The target is a bacterial ester cyclase.

Target sequence: MSLVEQNKAILNRYMTAVNNHTVMDVLDLFADNFTDSSAPPGMPSGKEGFLAAHQVLETAFPDVRFTIDKVIAEGDKIGVVATGSGTNAGPFFGIPATGKTVTWWGVRLLRIENGKIAEAWGVFDQMGILQQMGVIPP

Starting antibody Fv, with each chain numbered sequentially: VH: QVQLTESGPGLVAPSQSLSITCTVSGFSLKYYNIHWVRQPPGKGLEWLVVIGYDGEKSYNSALKSRLSISKDNSKSQVFLKMNSLQTDDTAMYYCARNHRMDYWGQGTTLTVSS VL: DIELTQSPATLSVTPGDSVSLSCRASQSVKRLLHWYQQKSHESPRLLIKYADELQSGIPSRFSGSGSGTDFTLSINSVETEDFGMYFCQQPHLSKATFGGGTKLEIK

Predicted complex (target, then binder):
């Protein structure tokens, strides 16, 4: 099995857990020194901050699901384009729930080292979420 | 192993206050929401309150004036207080994790009696 | 607040029967509805999440359906360990609400 195929399997296990809201069951996929290089200022960049980001989305969108649109893999890197969606049934960064269905897109780049996720970069369309919630204009 | 355990006073007189603690293990309160739910003897489940991973709170509207909730992330404990207890507050009190409540404690019984 | 109405209040069946339990919401909860089982002297246990997703470790004879305001929990070929209380729950607007419950009992 090629390195690329092995790394795609790691991604698939991770994304399955994300969509089942069970990332605690797959924390073994992450390196002990994991860092989220795209963590917002003032947020922890390790596993701690990464878990908090999942809870932000799961709190705001309790039914959140991601569909993988594109995967590119080369060497020790995997790039993912995904669409997230959910019902805004909880608060999002202190903004009250709206009950609206929200859809957004995002990208994530993962570096795999020794069979584990060692580093992540990513961004998602927060502006689009806020626009659909009616907080800011289109 | 994920576990939640409730502890409380068991028996309390009317007009007094309830204080009960949910102690968790196998996960961090920094990343999970905790709900309190009660069940009077022979009756259904009544949701009371949630405290979010971020400390935000939401209350059952009918009970909001009597409820307060707090947590100590470093001690892995969530604290529920209910004031002005009456006999119909007699129930089993549970804590549960997240909105889908995939994990529940075993519950602690509160009896409000003279 | 959103109210959940469960029916029937009590359902008496013989093991091997197939049954359906109803939960109706006072306003749309989309697919944000969960089902729990509570056996005598036990804590509730999550059975079905998000209307139709079976929780890990739950037997496949349990299934859920519905969206919006009308939801159904189905048990295909009831077994003796299935008797007990069943509750639905919704978490919209950061406020959980439980239905009144359905008691599944032996005929």
């Amino acid at each position: 099995m090629s390195l690329v195929e092995q790394n795609k399997a790691i991604l698939n296990r991770y994304m399955t857990a994300v969509n089942n809201h069970t990332v605690m069951d797959v924390l073994d996929l992450f390196a002990d020194n994991f860092t989220d290089s795209s963590a917002p200022p003032g947020m922890p960049s390790g596993k701690e901050g990464f878990l908090a980001a999942h809870q932000v989305l799961e709190t705001a969108f309790p039914d959140v699901r991601f569909t993988i649109d594109k995967v590119i893999a080369e060497g020790d890197k995997i790039g993912v384009v995904a669409t997230g969606s959910g019902t805004n049934a909880g608060p999002f960064f202190g903004i009250p729930a709206t009950g609206k269905t929200v859809t957004w897109w995002g990208v994530r780049l993962l570096r795999i080292e020794n069979g584990k996720i060692a580093e992540a970069w990513g961004v998602f369309d927060q502006m689009g979420i806020l626009q659909q919630m009616g907080v800011i204009p289109p | 192993q994920v576990q939640l355990t409730e502890s409380g006073p068991g028996l309390v007189a009317p007009s007094q206050s309830l204080s009960i603690t949910c102690t968790v293990s196998g996960f961090s309160l920094k990343y999970y929401n905790i709900h309190w739910v009660r069940q009077p003897p022979g009756k259904g489940l009544e949701w009371l309150v949630v405290i979010g991973y971020d400390g935000e709170k939401s209350y059952n509207s009918a009970l909001k004036s009597r409820l307060s909730i707090s947590k100590d992330n470093s001690k892995s404990q969530v604290f529920l207080k209910m004031n002005s207890l009456q006999t119909d507050d007699t129930a089993m009190y549970y804590c549960a994790r997240n909105h889908r409540m995939d994990y529940w404690g075993q519950g602690t019984t509160l009896t409000v009696s003279s | 607040d959103i109210e959940l109405t469960q029916s029937p209040a009590t359902l008496s069946v013989t093991p091997g029967d197939s049954v359906s339990l109803s939960c109706r919401a006072s306003q749309s909860v989309k697919r944000l509805l969960h089902w729990y089982q509570q056996k005598s002297h036990e804590s509730p246990r999550l059975l079905i999440k998000y209307a139709d997703e079976l929780q890990s470790g739950i037997p496949s004879r349990f299934s859920g359906s519905g969206s919006g305001t009308d939801f159904t929990l189905s048990i295909n070929s009831v077994e003796t360990e299935d008797f007990g209380m069943y509750f639905c729950q919704q978490p919209h607007l950061s406020k959980a609400t439980f239905g009144g419950g359905t008691k599944l009992e032996i005929k």

All structures and binding effects described here come from computation, and none has been measured.

## Trial 1: Heavy 27 and light 32

Replacing F to I at heavy position 27 together with L to W at light position 32 makes predicted binding far weaker. Heavy F27, in CDR-H1, has no lasting target contact, whereas light L32, in CDR-L1, rests against the target's P62, D63 and T87. Tryptophan may be too bulky there, but the variant cannot be placed reliably on the target, and either replacement could be responsible. The starting design remains the current lead.

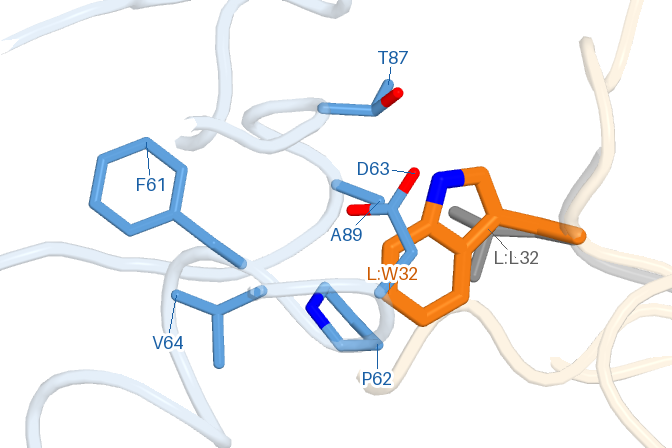
L to W at light position 32, overlaid on the earlier pose near target P62, D63 and T87, with the old side chain gray, the new one orange and target residues blue. Only one of the repeated predictions is pictured each time, with dashes for its possible hydrogen bonds; only those that persist from model to model count as bonds in the text.

## Trial 2: Light 50

Y to L at light position 50 gives a large predicted gain. In CDR-L2, the tyrosine hydrogen-bonds to target H21 and the backbone of P62, while lying against P62 and D63. Leucine gives up the hydrogen bonds and keeps the close fit.

Elsewhere, heavy R100 forms a salt bridge with target E58, light K49 bonds to the backbone of target N20, and heavy Y31 reaches target P44. Heavy Y32 leaves target M24, and heavy H99 loses its bond to P62. The smaller side chain may let the whole antibody settle more favorably. This variant becomes the current lead.

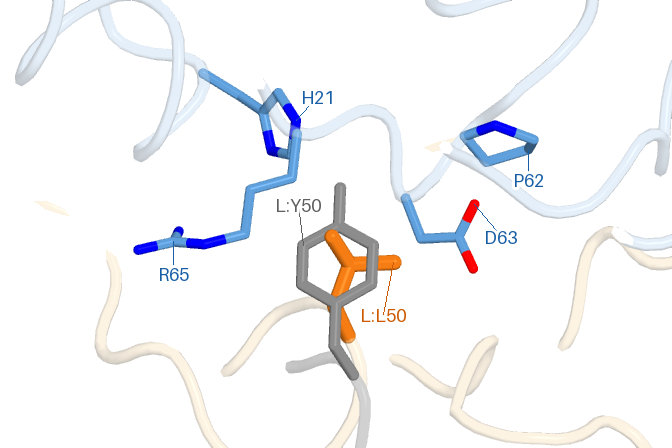
Y to L at light position 50, with target H21, P62, D63 and R65.

## Trial 3: Heavy 100, light 30 and light 92

A variant with R to H at heavy position 100, K to D at light position 30 and H to N at light position 92 underperforms the current lead in silico. Histidine, shorter than arginine and mostly neutral, loses the salt bridge from CDR-H3 to target E58. Light K30 lies along target T87 and bonds to the backbone of G99, but aspartate only grazes T87. In CDR-L3, light N92 likewise exchanges histidine's contact with target A89 for faint touches. All three sites lose something, so the cost cannot be assigned to one.

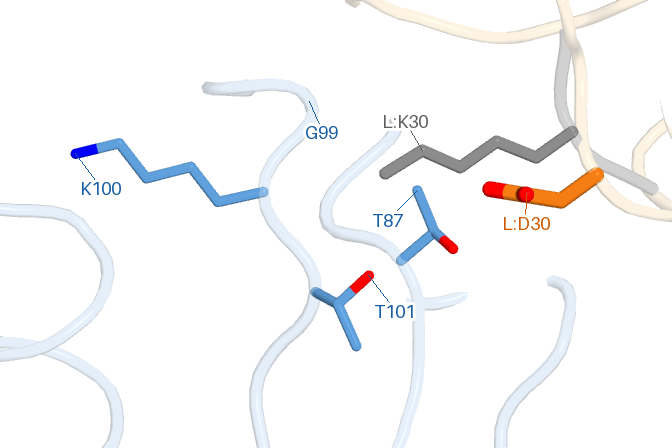
K to D at light position 30, with target T87, G99, K100 and T101.

## Trial 4: Heavy 32, light 30 and light 93

Predicted binding is weaker with Y to Q at heavy position 32, K to N at light position 30 and L to I at light position 93. Heavy Y32 leans on target Q55, which glutamine only brushes. Light N30 hydrogen-bonds to target T87 but loses lysine's bond to G99. Light I93 keeps the backbone-to-backbone bond with target A89 and adds contact with G90. That addition may be outweighed by the losses, which extend to the bond between heavy N98 and Q55. The current lead stays.

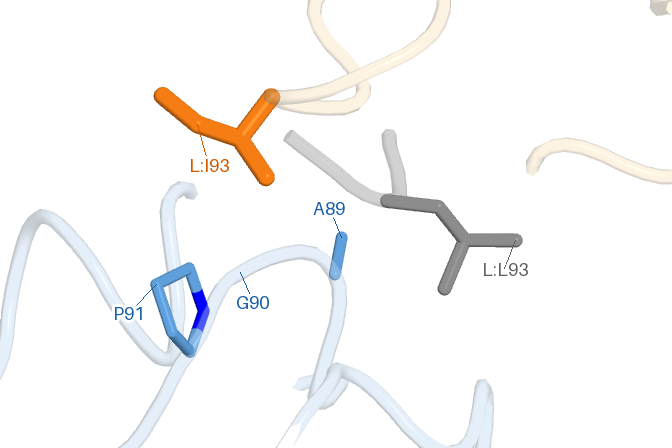
L to I at light position 93, with the old binder overlaid on the new pose beside target A89, G90 and P91.

## Trial 5: Heavy 56, light 32 and light 56

Combining E to F at heavy position 56, L to K at light position 32 and S to A at light position 56 brings a large predicted loss. Heavy E56 and light S56 are peripheral, just skimming target G94 and D25 respectively. Light L32 is more closely engaged, and putting a charge against P62 and T87 could be costly even with acidic D63 nearby. The model gives no dependable pose with which to check this, and the variant is dropped.

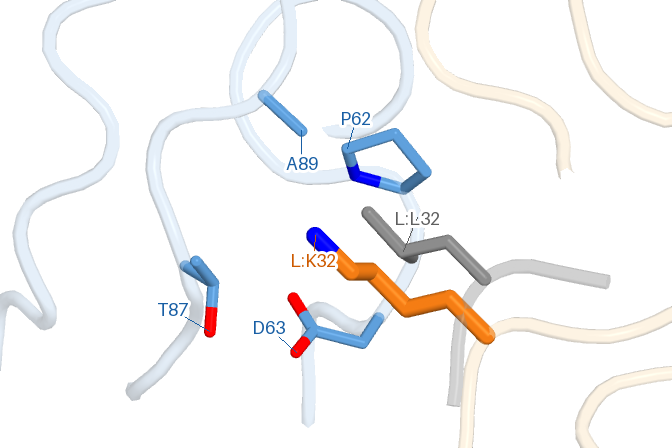
L to K at light position 32, with target P62, D63, T87 and A89.

## Trial 6: Heavy 100 and light 30

With R to P at heavy position 100 and K to R at light position 30, the design scores below the current lead. Light R30 stays against target T87 and bonds to T101 in place of G99, a fairly conservative exchange. Proline loses the salt bridge to target E58 and may constrain CDR-H3, whose H99 also leaves target P62. Heavy K30 and Y31 gain polar contacts with target E48, evidently without making up the difference. Losing R100 is the likelier cause, though it is not tested alone.

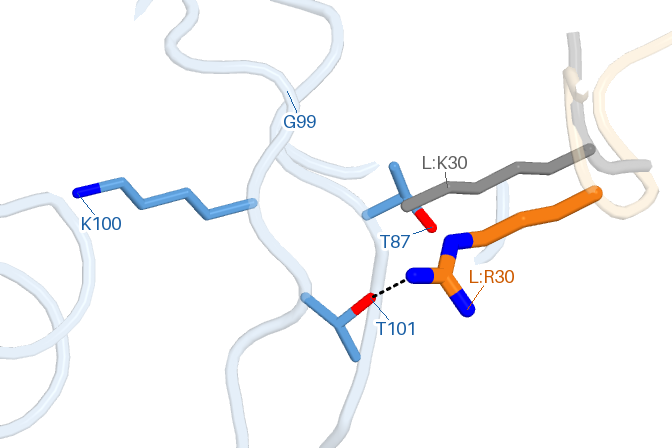
K to R at light position 30, with target T87, G99, K100 and T101.

## Trial 7: Light 30, 50 and 92

Three light-chain replacements, K to D at position 30, L to Y at position 50 and H to N at position 92, leave the design far inferior by the score. No trustworthy arrangement emerges, so the new contacts are unknown. The variant combines two replacements from trial 3 with the tyrosine whose removal helped in trial 2. The result fits a preference for leucine beside target P62 and D63, without isolating it.

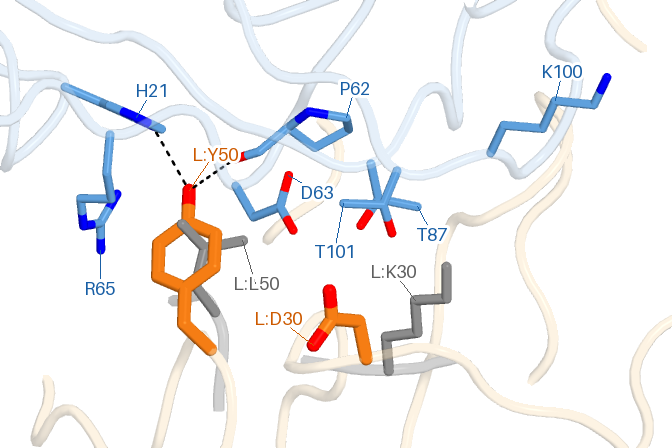
L to Y at light position 50 and K to D at light position 30, with target H21, P62, D63, T87 and T101.

## Trial 8: Heavy 33, light 32 and light 50

Predicted binding is much weaker after N to A at heavy position 33, L to I at light position 32 and L to R at light position 50. Alanine cannot make heavy N33's side-chain hydrogen bond to target T59. The other replacements alter both leucines that meet target P62 and D63, one in branching and the other in length and charge. The modelled complex is too uncertain to show which matters most, and the current lead is kept.

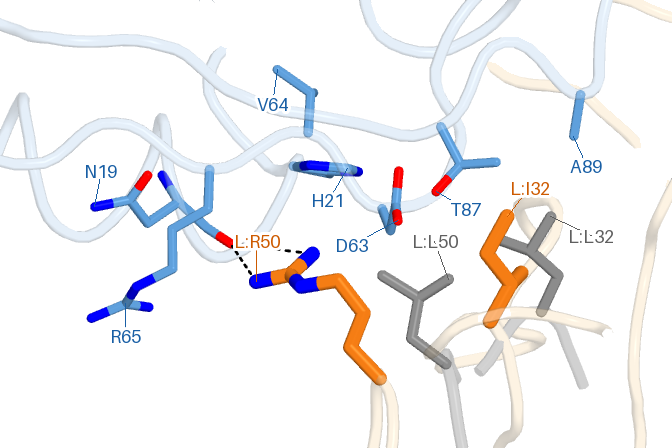
L to R at light position 50 and L to I at light position 32, with target H21, D63, R65 and T87.

## Trial 9: Heavy 53 and 54

Y to G at heavy position 53, paired with D to G at heavy position 54, produces a predicted loss. In CDR-H2, Y53 covers V56 and T59 on a target helix, while D54 hardly reaches target G94. Neither glycine holds a contact, and heavy N33 loses its bond to T59. Removing the aromatic ring probably costs buried surface, and adjacent glycines may also loosen the loop.

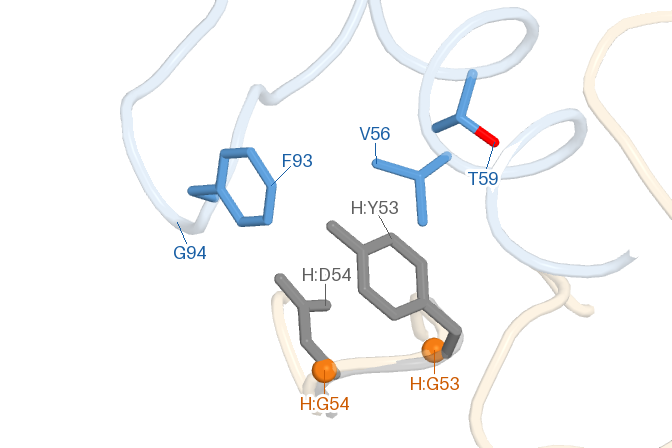
Y to G at heavy position 53 and D to G at heavy position 54, with target V56, T59, F93 and G94.

## Trial 10: Heavy 53

On its own, Y to W at heavy position 53 underperforms in silico. Tryptophan still meets target V56 but loses T59. The site therefore seems to favor the shape of tyrosine, which spans both residues, over a larger ring. Y53 stays in the current lead.

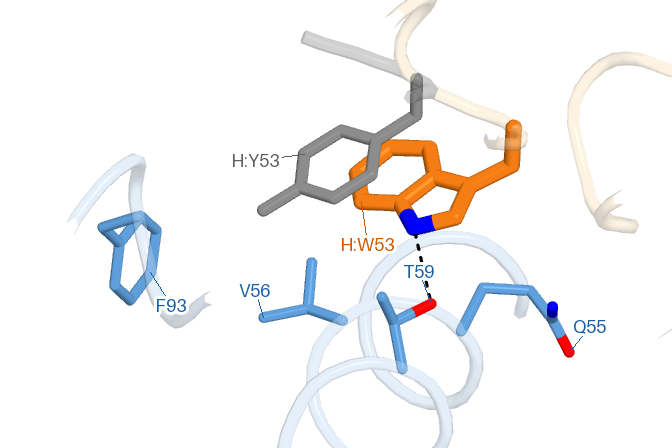
Y to W at heavy position 53, with target Q55, V56, T59 and F93.

## Trial 11: Heavy 31 and 52

Y to M at heavy position 31 with G to Y at heavy position 52 scores above the current lead. Methionine retains contact with target A52 but gives up M43 and P44. At position 52, where glycine makes no lasting contact, tyrosine now lies against target T59 and P91, linking the helix to a neighboring loop. Filling that space is the more plausible source of the gain, although the replacements are not separated. Both are carried forward.

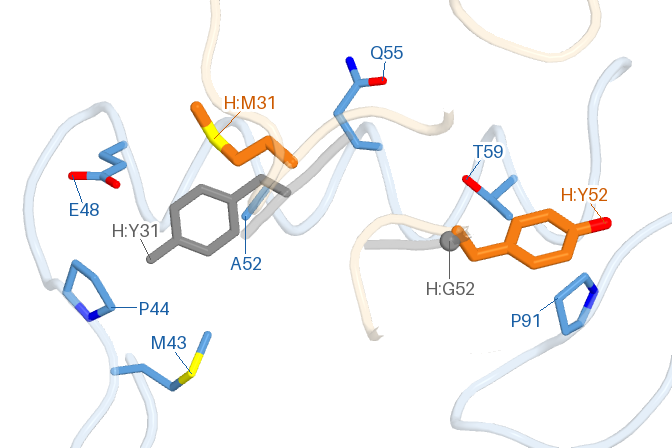
Y to M at heavy position 31 and G to Y at heavy position 52, with target M43, P44, A52, T59 and P91.

## Trial 12: Light 50 and 93

A large predicted loss follows L to R at light position 50 and L to Y at light position 93. Leucine 50 nestles against target H21, P62 and D63. Arginine bonds to H21 and stays by D63, but loses P62. Light Y93 preserves the backbone bond to target A89 and adds contact with G99. Meanwhile, light E53 and S56 lose their bonds to target H21 and D25. A long, charged side chain may unsettle CDR-L2, though Y93 could share the blame. The current lead is unchanged.

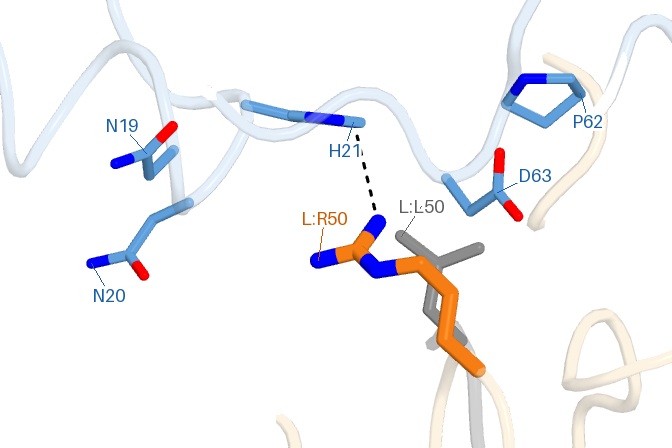
L to R at light position 50, with target N20, H21, P62 and D63.

## Trial 13: Heavy 52 and 53

The variant with Y to L at heavy position 52 and Y to D at heavy position 53 scores far below the current lead. Leucine keeps target P91 but misses T59, and aspartate makes only glancing contact with target Q55 and V56. Neither position now covers T59, and a carboxylate is a poor partner for valine. Light E53 gains a salt bridge to target R65, but CDR-L2 loses contacts with H21 and D25. The paired tyrosines appear important, and both are retained.

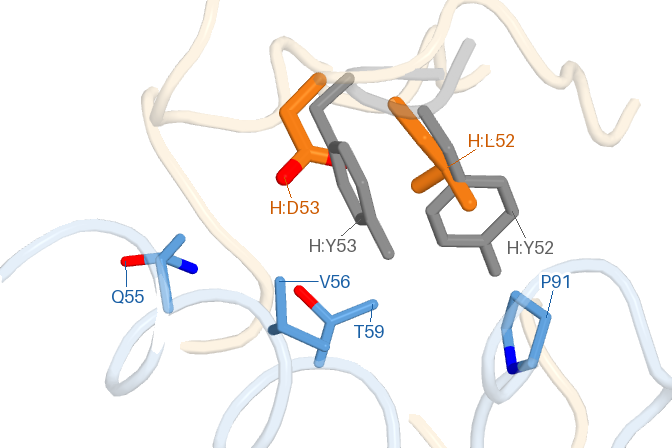
Y to D at heavy position 53 and Y to L at heavy position 52, with target Q55, V56, T59 and P91.

## Trial 14: Heavy 31, heavy 54 and light 53

Predicted binding is stronger with M to Y at heavy position 31, D to L at heavy position 54 and E to Q at light position 53. The restored tyrosine touches target M43 as well as A52, and its backbone bonds to Q55. Heavy L54 offers a hydrophobic partner to target F93, where aspartate only skimmed G94, and nearby heavy E56 gains a bond to the G94 backbone. Light Q53 trades glutamate's bond to target H21 for one to the backbone of N19, while resting against N20. Any of these could contribute, and all three enter the current lead.

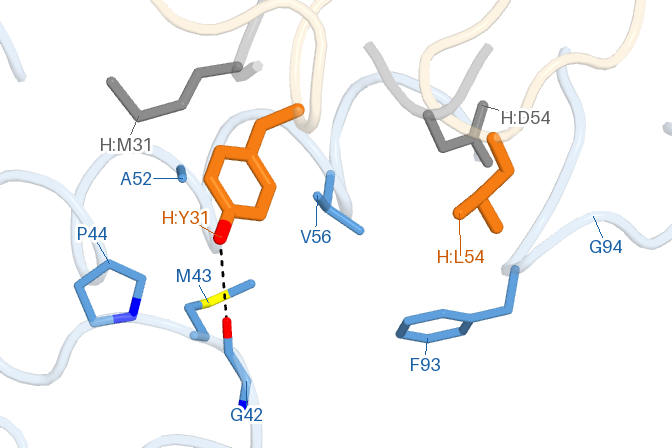
M to Y at heavy position 31 and D to L at heavy position 54, with target M43, A52, F93 and G94.

## Trial 15: Heavy 31

Y to W at heavy position 31 leaves predicted binding essentially unchanged. Tryptophan preserves the contacts with target M43, A52 and Q55 and extends to G42. There seems to be room for the larger ring but little reward for it, so the current lead keeps tyrosine.

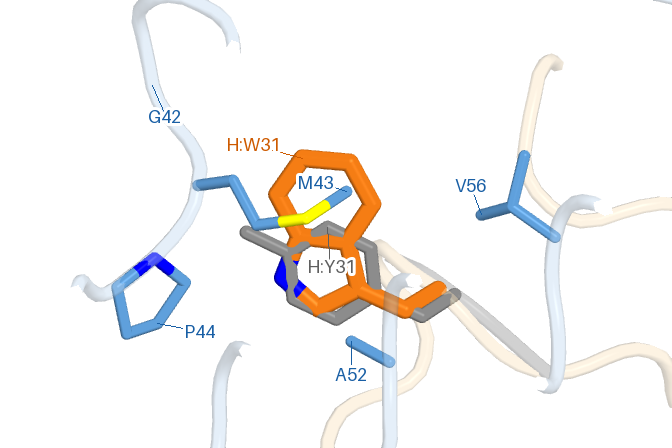
Y to W at heavy position 31, with target G42, M43, P44 and A52.

## Trial 16: Heavy 56

With E to I at heavy position 56, the design scores about level with the current lead. Both side chains lie against target P91 and G94, but isoleucine lacks the hydrogen bond to the G94 backbone. That bond may be worth little, or nonpolar contact may compensate for it. Glutamate is retained.

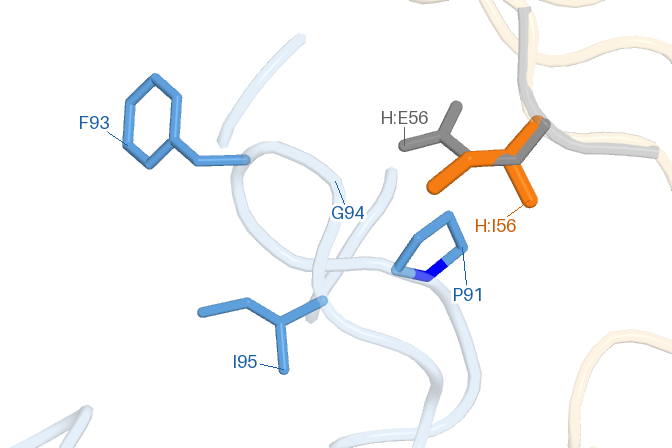
E to I at heavy position 56, with target P91, F93, G94 and I95.

## The resulting design

The best design overall comes from trial 14: VH: QVQLTESGPGLVAPSQSLSITCTVSGFSLKYYNIHWVRQPPGKGLEWLVVIYYLGEKSYNSALKSRLSISKDNSKSQVFLKMNSLQTDDTAMYYCARNHRMDYWGQGTTLTVSS VL: DIELTQSPATLSVTPGDSVSLSCRASQSVKRLLHWYQQKSHESPRLLIKLADQLQSGIPSRFSGSGSGTDFTLSINSVETEDFGMYFCQQPHLSKATFGGGTKLEIK

It differs from the start by G to Y at heavy position 52, D to L at heavy position 54, Y to L at light position 50 and E to Q at light position 53. Its predicted binding is far stronger, and its interface is modelled with confidence.

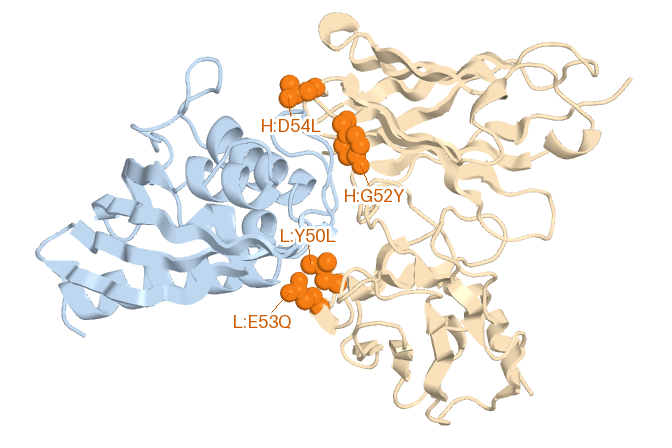
The whole final complex, with the target pale blue, the binder pale orange and side chains that differ from the start shown as orange spheres.

## What the predictions favor

The clearest preference is for leucine over tyrosine at light position 50, beside target H21, P62 and D63. On the heavy chain, the predictions favor tyrosines at 52 and 53 covering target V56, T59 and P91. Hydrophobic heavy L54 against target F93 and neutral light Q53 near target N19 and N20 also appear suitable, though they are only tested together.

The favored designs keep light L32 against target P62, D63 and T87, heavy R100 paired with E58, heavy N33 bonded to T59, and light K30 reaching toward G99 and T101. Evidence for these comes from combined replacements. Light L93 and S94 hold target A89 through their backbones, while heavy position 31 accepts tyrosine or tryptophan, and heavy position 56 glutamate or isoleucine.

The predictions argue against tyrosine or arginine at light position 50, disturbing light L32, removing the positive charge at heavy position 100, and glycine, aspartate or tryptophan at heavy position 53. Across this surface, they tend to favor a well-fitted side chain over extra bulk or an extra hydrogen bond.